Mutations in a nanobody against a bacterial ornithine acetyltransferase

The target was the bifunctional ornithine acetyltransferase/N-acetylglutamate synthase from a Chloroflexota bacterium, possibly a single domain of it. Its sequence was: MITVRVGGAASHSEASLAARSVASSSLVKTAIHGGDPNWGRIVCALGYSGAEMAIDRLHLSIGGMVVFERGGGVEVDLGAVRHAFEQPEIEIVATLGIGDGIAEAWGCDLSEEYVRINADYTT

The binder was a nanobody, numbered sequentially along the chain. Its starting sequence, the first parent sequence, was: QVQLVESGGGSVQAGGSLRLSCAASGYTSSIGFVGWFRQAPGKEREGVAALFMIGGRAYYADSVKGRFTVSLDNAKNTVYLQMNSLKPEDTALYYCAAYADDGSYTSPSSGKLYWGQGTQVTVSA

This is the structural model for those sequences.
Amino acid sequence: MITVRVGGAASHSEASLAARSVASSSLVKTAIHGGDPNWGRIVCALGYSGAEMAIDRLHLSIGGMVVFERGGGVEVDLGAVRHAFEQPEIEIVATLGIGDGIAEAWGCDLSEEYVRINADYTT
Amino acid sequence: QVQLVESGGGSVQAGGSLRLSCAASGYTSSIGFVGWFRQAPGKEREGVAALFMIGGRAYYADSVKGRFTVSLDNAKNTVYLQMNSLKPEDTALYYCAAYADDGSYTSPSSGKLYWGQGTQVTVSA
Repeated sequence: MITVRVGGAASHSEASLAARSVASSSLVKTAIHGGDPNWGRIVCALGYSGAEMAIDRLHLSIGGMVVFERGGGVEVDLGAVRHAFEQPEIEIVATLGIGDGIAEAWGCDLSEEYVRINADYTT
Repeated sequence: QVQLVESGGGSVQAGGSLRLSCAASGYTSSIGFVGWFRQAPGKEREGVAALFMIGGRAYYADSVKGRFTVSLDNAKNTVYLQMNSLKPEDTALYYCAAYADDGSYTSPSSGKLYWGQGTQVTVSA
């Protein structure tokens, strides 16, 4: 199971666009199935979503480890990131750097199940 | 599989303009985005701009927004960075980088970009 949390969006609606784009991306799901911590596929899904983002403030984590910040990939221990991918739940957190909009979405391996929007999950 | 070559760097007075080029070759249809990065002496590398191939969306760092413009010439497989109103703070080694992914499990490891060699930009006060 993949949980996608987006914060720092211009609005909750834009956070939802970003979260749904990442959670529904077949390329992201395929990477996670293969144990590949492919932050590039996540960045592409964000860029295609239509949500505003500040490239110098974009921040991504997968399984609690930062993989992208300040407009570039961060070198991480790929073995440690891949170990996190073996867990039953994998969390992707993206911060867009624009405002305070937030949303959450879910994706399942091998199929599109459904995406749920949680506009106020941090209260 | 993707090769990038930067050009267009040089020295300019404050307030001047330069246009950097990033020529791509190889399997360019797999490129998802091209980013411009810079590294000033003694500082960490920072992202400046990005252009996404699908949709053509461009994103910028706050420090360059309104002054820099990224664009694509499809006929030449070349991404440009137009830098206007240059400031001494823009002095850095500028790199382009591409993320390319053909959708297979045999693609390069996550977190990797195909990097150019870099081109120097120097802005005098």

Structures and binding effects alike were computed with a model, and none was measured.

The first mutant was F33M/A50Q/R57Q. In the parent sequence, Phe33 in CDR1 packed against the target's Val43 and Cys44. In CDR2, Ala50 lay on the target's Ile55 and Arg57 rested on its Gly50. The predicted verdict on F33M/A50Q/R57Q was strongly reduced binding. The model could not place the mutant reliably, so no new contacts can be described. One possible reason is that Gln50 set a polar side chain against the nonpolar Ile55, but the three mutations were not separated. The parent sequence was kept.

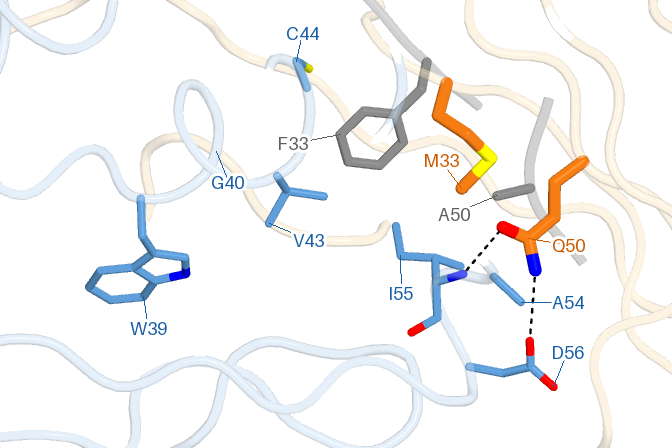
F33M and A50Q near the target's Val43, Cys44 and Ile55, with the old side chains in gray, the new ones in orange and the target's residues in blue. Throughout, dashed lines are the polar contacts of just the one model drawn; the description keeps to bonds found in a majority of the models.

The mutant F52Y/G111I changed one residue in CDR2 and one in CDR3. Phe52 packed against a group of target residues, Val43, Cys44, Gly47, Tyr48 and Met53, while Gly111 had no steady contact with the target. The mutant F52Y/G111I was classed, by prediction, as strongly affinity-reducing. Again no dependable pose emerged. Tyr52 may have brought an unwelcome hydroxyl into largely nonpolar surroundings, though the bulk added at Gly111 could equally have been at fault. The parent sequence stayed in place.

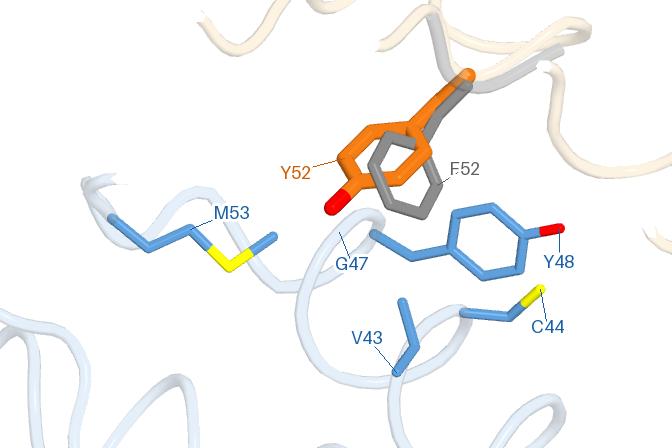
F52Y, laid onto the earlier design's pose, beside the target's Val43, Cys44, Gly47, Tyr48 and Met53.

In I54Y/S110H, the CDR2 residue Ile54 had packed on the target's Tyr48, and the CDR3 residue Ser110 had only grazed its Trp39. The binder with I54Y/S110H was predicted to be a weaker hit than the parent sequence. Tyr54 still packed on Tyr48, and His110 made slight contact with the target's Arg41 and Thr122. Elsewhere, the binder's Arg57 gained a hydrogen bond to the backbone of Gly50, while its Glu44 lost a salt bridge with the target's Arg70. The larger, more polar Tyr54 may have suited its place less well than Ile, but the contacts do not settle the matter. The parent sequence was retained.

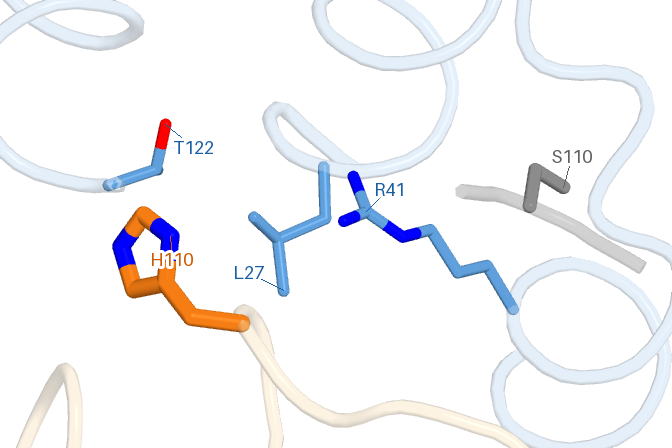
S110H near the target's Leu27, Arg41 and Thr122, with the old binder laid onto the new pose.

The mutant G32H/K112F paired a CDR1 mutation with one in CDR3. Gly32 had scarcely met the target's Cys44 and Tyr48, and Lys112 had no steady contact. Against the target, the G32H/K112F variant was predicted to perform on par with the parent sequence. His32 now packed on Cys44 and hydrogen-bonded to Tyr48, whereas Phe112 still found no steady partner. The contacts do not explain why His32's additions brought no predicted gain. The parent sequence was not replaced.

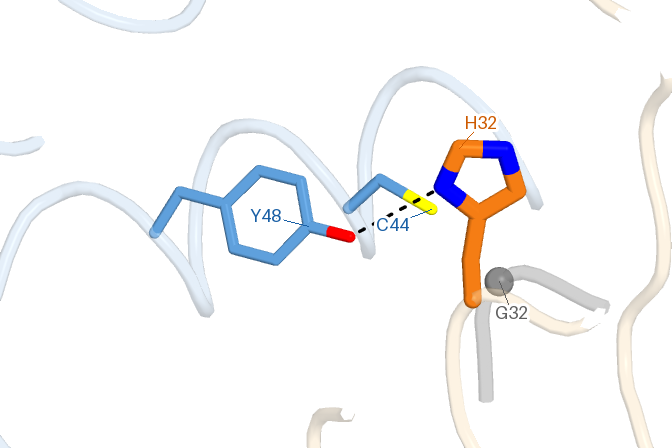
G32H beside the target's Cys44 and Tyr48.

Both mutations in A50V/Y59F lay in CDR2. Ala50 packed on the target's Ile55. Tyr59 packed on Glu52 and Met53, and its side chain hydrogen-bonded to the backbone of Ala51. If A50V/Y59F went ahead, the parent sequence was expected to be outperformed as a binder of the target. Val50 kept its place on Ile55, and Phe59 gave up the hydrogen bond but packed on Gly47 as well as Glu52 and Met53. Additional nonpolar contact probably helped, though the pair does not show which mutation mattered. A50V/Y59F became the new parent sequence.

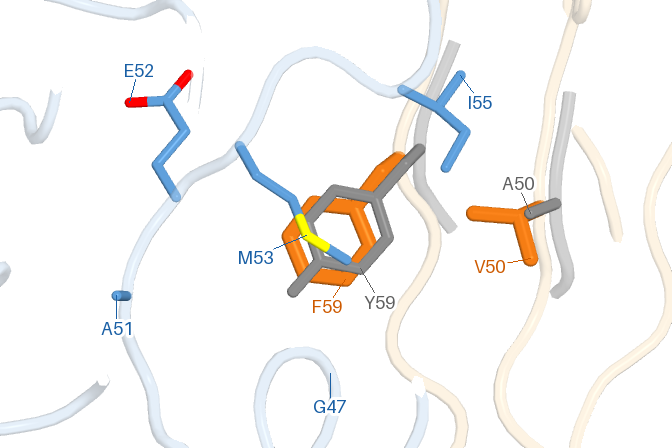
A50V and Y59F near the target's Gly47, Ala51, Glu52, Met53 and Ile55.

S109K/S110D altered two neighbors in CDR3. Ser109 lightly touched the target's Asp36, while Ser110 hydrogen-bonded to Asp36 and Arg41. The predicted verdict on S109K/S110D was unchanged binding. Lys109 still made only light contact with Asp36. Asp110 held Asp36 through a backbone hydrogen bond, but placed its negative charge close to another. Packing of Phe59 on Gly47 and of Tyr105 on Thr30 was also lost. That repulsion may have offset any benefit from the added lysine. The parent sequence remained A50V/Y59F.

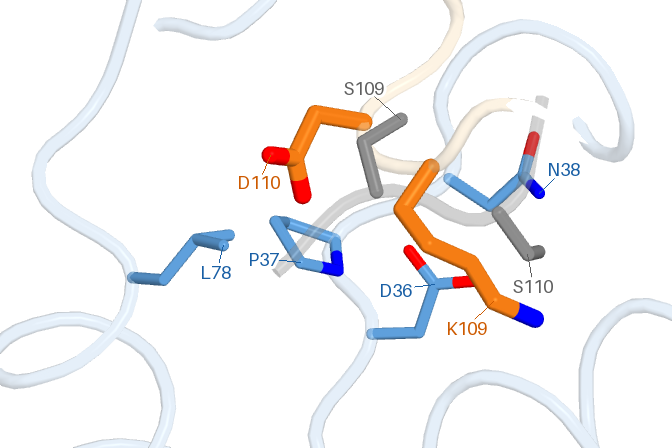
S109K and S110D near the target's Asp36, Pro37, Asn38 and Leu78, with the old binder laid onto the new pose.

The mutant F52M/R57W/L113P touched CDR2 twice and CDR3 once. Phe52 packed on the target's Val43, Cys44, Gly47, Tyr48 and Met53. The side chain of Arg57 hydrogen-bonded to the backbones of Gly47 and Ala51 and packed on Gly50, and Leu113 covered Trp39. The mutant F52M/R57W/L113P was classed, by prediction, as strongly affinity-reducing. Met52 still met Cys44, Gly47 and Tyr48, Trp57 stayed on Gly50, and Pro113 stayed on Trp39. Asp62 even gained a backbone hydrogen bond to Asp56. These contacts do not account for so large a loss; the stiffness of proline in a loop is one possible cause. The parent sequence was kept.

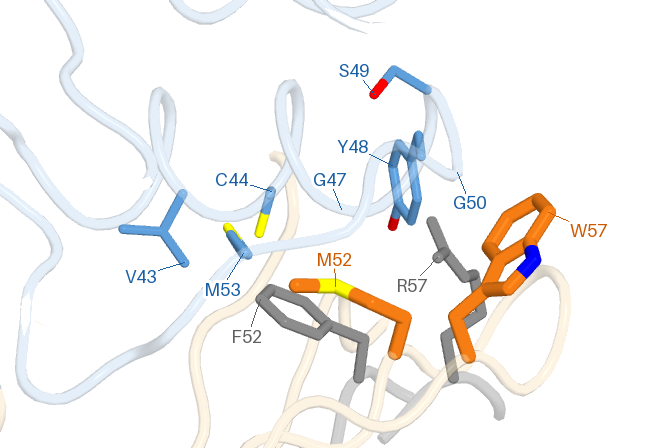
F52M and R57W near the target's Val43, Cys44, Gly47, Tyr48, Gly50 and Met53.

V50A/L113Y returned position 50 in CDR2 to its original Ala and changed Leu113 in CDR3. Val50 packed on the target's Ile55 and Leu113 on its Trp39. The binder with V50A/L113Y was predicted to be a comparable hit to the parent sequence. Ala50 and Tyr113 held the same two contacts. Both positions thus appeared to accept more than one nonpolar or aromatic side chain, unless a small loss at one hid a small gain at the other. The parent sequence did not change.

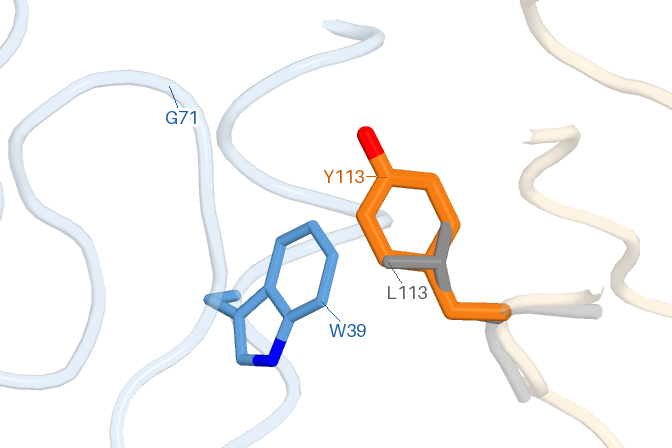
L113Y near the target's Trp39 and Gly71.

In F52A/L113W, Phe52 again supplied the broad CDR2 contact with the target's Val43, Cys44, Gly47, Tyr48 and Met53, and Leu113 the CDR3 contact with Trp39. Against the target, the F52A/L113W variant was predicted to perform far worse than the parent sequence. The model gave no trustworthy pose. Ala52 was probably too small to replace the nonpolar surface of Phe, although Trp113 may have contributed. The parent sequence was retained.

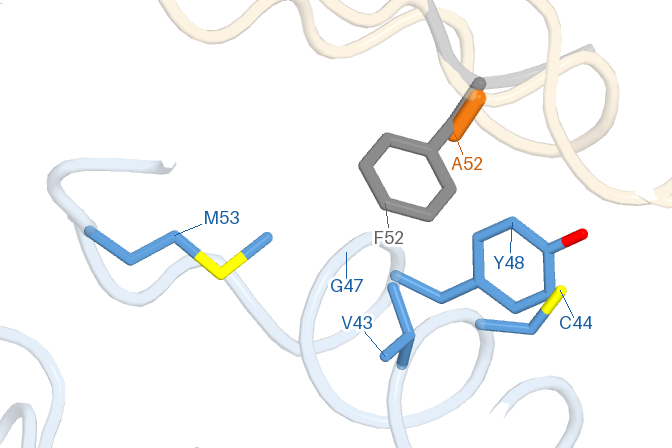
F52A, laid onto the earlier design's pose, beside the target's Val43, Cys44, Gly47, Tyr48 and Met53.

F52I/Y99P/D101E combined the same CDR2 position with two in CDR3. Phe52 made the contacts just described. Tyr99 hydrogen-bonded to the target's Asn38 and packed on Gly40 and Cys44, while Asp101 hydrogen-bonded to Asn38 and formed a salt bridge with Arg41. If F52I/Y99P/D101E went ahead, the parent sequence was expected to be by far the better binder of the target. The mutant's placement was too uncertain to read its contacts. Pro99 removed an aromatic ring from the interface, which may be part of the reason, but the mutations cannot be told apart. The parent sequence stood.

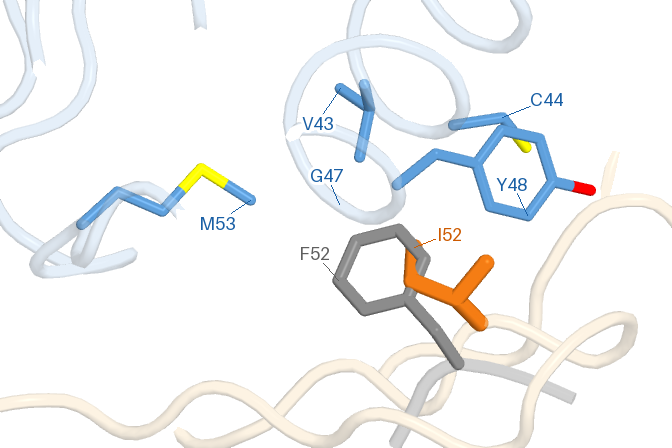
F52I near the target's Val43, Cys44, Gly47, Tyr48 and Met53.

Both mutations in Y99F/K112Y fell in CDR3. Tyr99 hydrogen-bonded to the target's Asn38 and packed on Gly40 and Cys44; Lys112 had no steady contact. The predicted verdict on Y99F/K112Y was improved binding. Phe99 lost the hydrogen bond but packed on Asn38, Gly40, Arg41 and Cys44. Tyr112 hydrogen-bonded to Asp36 and packed on Pro37, Asn38 and Trp39. Packing of Phe59 on Gly47 and of Tyr105 on Thr30 disappeared. The likeliest reason is that Tyr112 turned an idle position into a contact, both polar and aromatic, but Phe99 may have shared in the gain. Y99F/K112Y was carried forward into the parent sequence.

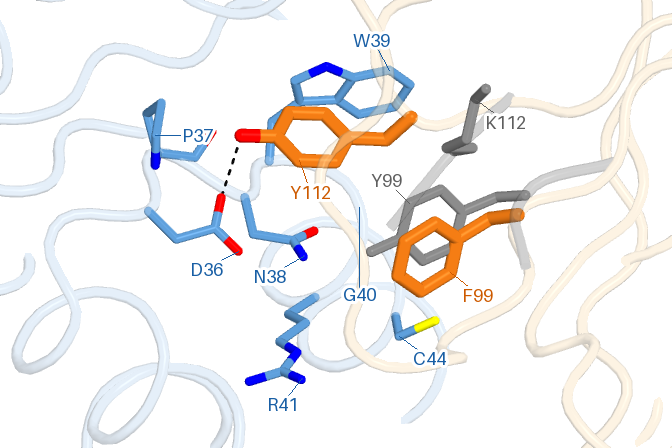
Y99F and K112Y near the target's Asp36, Pro37, Asn38, Trp39, Gly40, Arg41 and Cys44.

F52M/T106S/S107M joined a CDR2 mutation to two in CDR3. Phe52 now packed on the target's Val43, Cys44, Gly47 and Met53, while Thr106 and Ser107 had no steady contacts. The mutant F52M/T106S/S107M was classed, by prediction, as affinity-enhancing. Met52 packed on Cys44, Gly47 and Tyr48, Ser106 skimmed Asp36, and Met107 remained without a steady contact. Gly32 and Ile54 each gained a backbone hydrogen bond to Tyr48, and Phe59 regained Gly47, though Glu44 lost its salt bridge with Arg70. Met is flexible and nonpolar, which may have let it settle among these residues, but its share of the gain was not isolated. This mutant became the parent sequence.

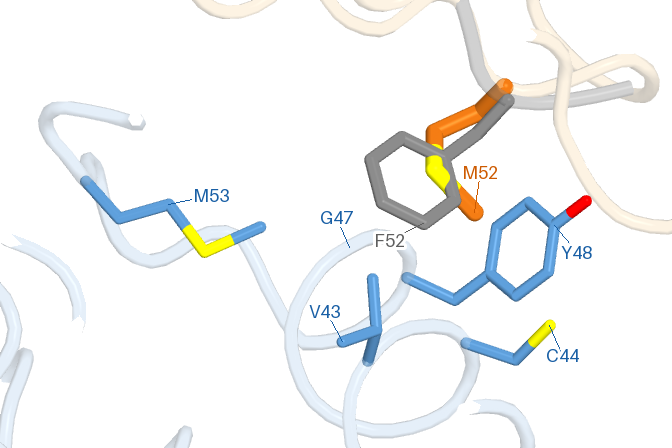
F52M near the target's Val43, Cys44, Gly47, Tyr48 and Met53.

In I54Y/D101S, Ile54 of CDR2 packed on the target's Tyr48 and made a backbone hydrogen bond to it, and Asp101 of CDR3 formed a salt bridge with Arg41. The binder with I54Y/D101S was predicted to be a weaker hit than the parent sequence. Tyr54 kept both contacts, but Ser101 had none that was steady. The whole pose shifted: Glu44 regained its salt bridge with Arg70, while Tyr112 lost its hydrogen bond to Asp36. Loss of the negative charge facing Arg41 is a plausible cause, though Tyr54 was not tested alone. The parent sequence was kept.

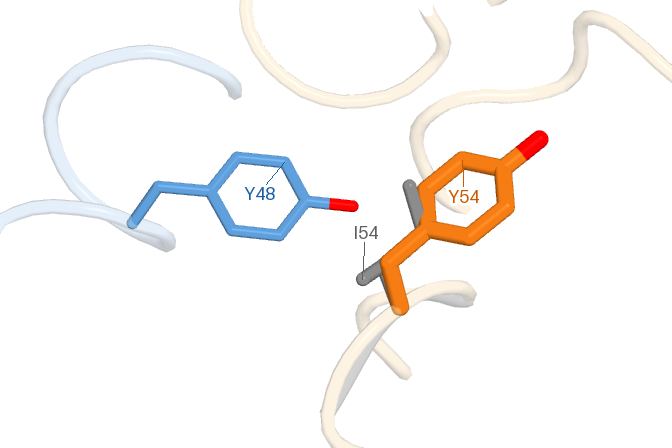
I54Y beside the target's Tyr48.

R57N/M107F changed one residue in CDR2 and one in CDR3. The side chain of Arg57 hydrogen-bonded to the backbones of the target's Gly50 and Ala51 and packed on Gly50; Met107 had no steady contact. Against the target, the R57N/M107F variant was predicted to perform on par with the parent sequence. Asn57 hydrogen-bonded to the backbone of Gly47 instead, and Phe107 packed on Asp36. A shorter polar side chain seemingly served as well as Arg, unless Phe107 made up a loss. The parent sequence was unchanged.

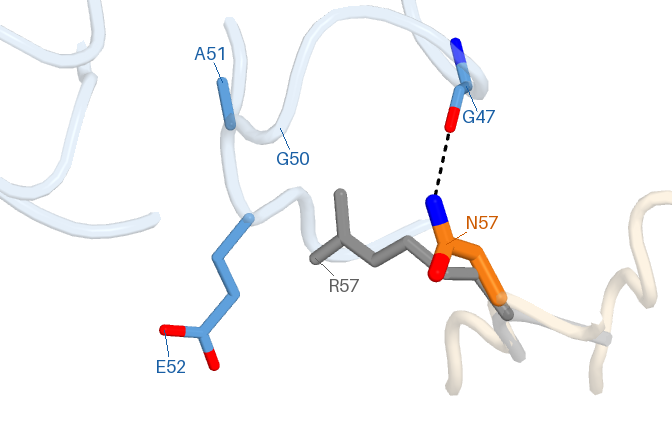
R57N near the target's Gly47, Gly50, Ala51 and Glu52.

R57T/A100D also paired CDR2 with CDR3. Arg57 made the contacts with Gly50 and Ala51 just described, and Ala100 had no steady contact. If R57T/A100D went ahead, the parent sequence was expected to be outperformed as a binder of the target. Thr57 merely brushed Gly47, and Asp100 still met nothing steadily. Elsewhere, Arg45 gained a backbone-to-backbone hydrogen bond with Gly71, and Tyr105 again packed on Thr30. The direct contacts do not explain the gain, which may have come from these changes elsewhere. R57T/A100D was carried forward.

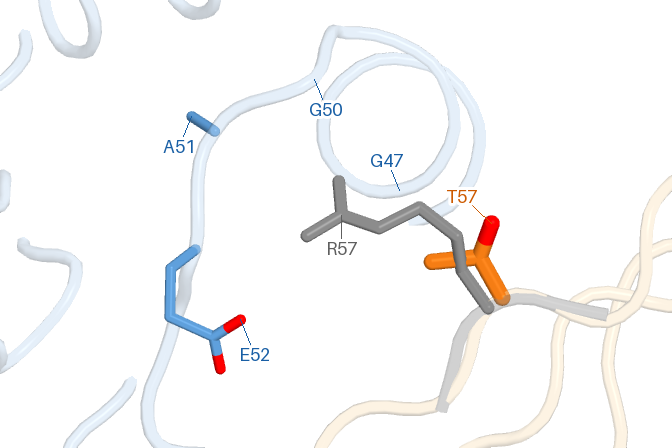
R57T near the target's Gly47, Gly50, Ala51 and Glu52.

This last mutant was the best design overall, and it was predicted to bind far better than the starting sequence. It carried A50V, F52M, R57T, Y59F, Y99F, A100D, T106S, S107M and K112Y. Its sequence was: QVQLVESGGGSVQAGGSLRLSCAASGYTSSIGFVGWFRQAPGKEREGVAVLMMIGGTAFYADSVKGRFTVSLDNAKNTVYLQMNSLKPEDTALYYCAAFDDDGSYSMPSSGYLYWGQGTQVTVSA

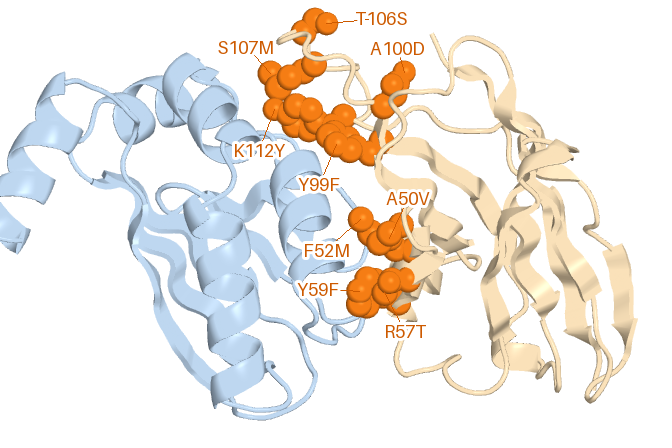
The whole final complex, with the target in pale blue, the binder in pale orange and the side chains that differ from the start as orange spheres.

Taken together, the predictions favored a binder that met this target with a largely nonpolar CDR2 and an aromatic CDR3, helped by a few well-placed polar contacts. Position 52 wanted a sizeable nonpolar side chain against Cys44 and Gly47: Phe and Met both served, while Tyr, Ala and Ile appeared only in mutants that fared far worse. Val or Ala suited position 50 beside Ile55, and Phe suited position 59. Ile54 was best left beside Tyr48, since both mutants with Tyr there were weaker, though each carried a second mutation. Position 57 accepted Arg, Asn or Thr.

In CDR3, an aromatic residue at position 99 and Tyr at 112 covered the stretch from Asp36 to Cys44, and Asp101 answered the positive charge of Arg41. Leu113 packed on Trp39, and Tyr seemed an acceptable substitute. The predictions advised against adding negative charge near Asp36, where it brought no gain, and gave reason for caution over Gln at position 50, Pro at 99 or 113, and bulk at Gly111. Those cautions remain tentative, because each of these mutations was tried only in company with others.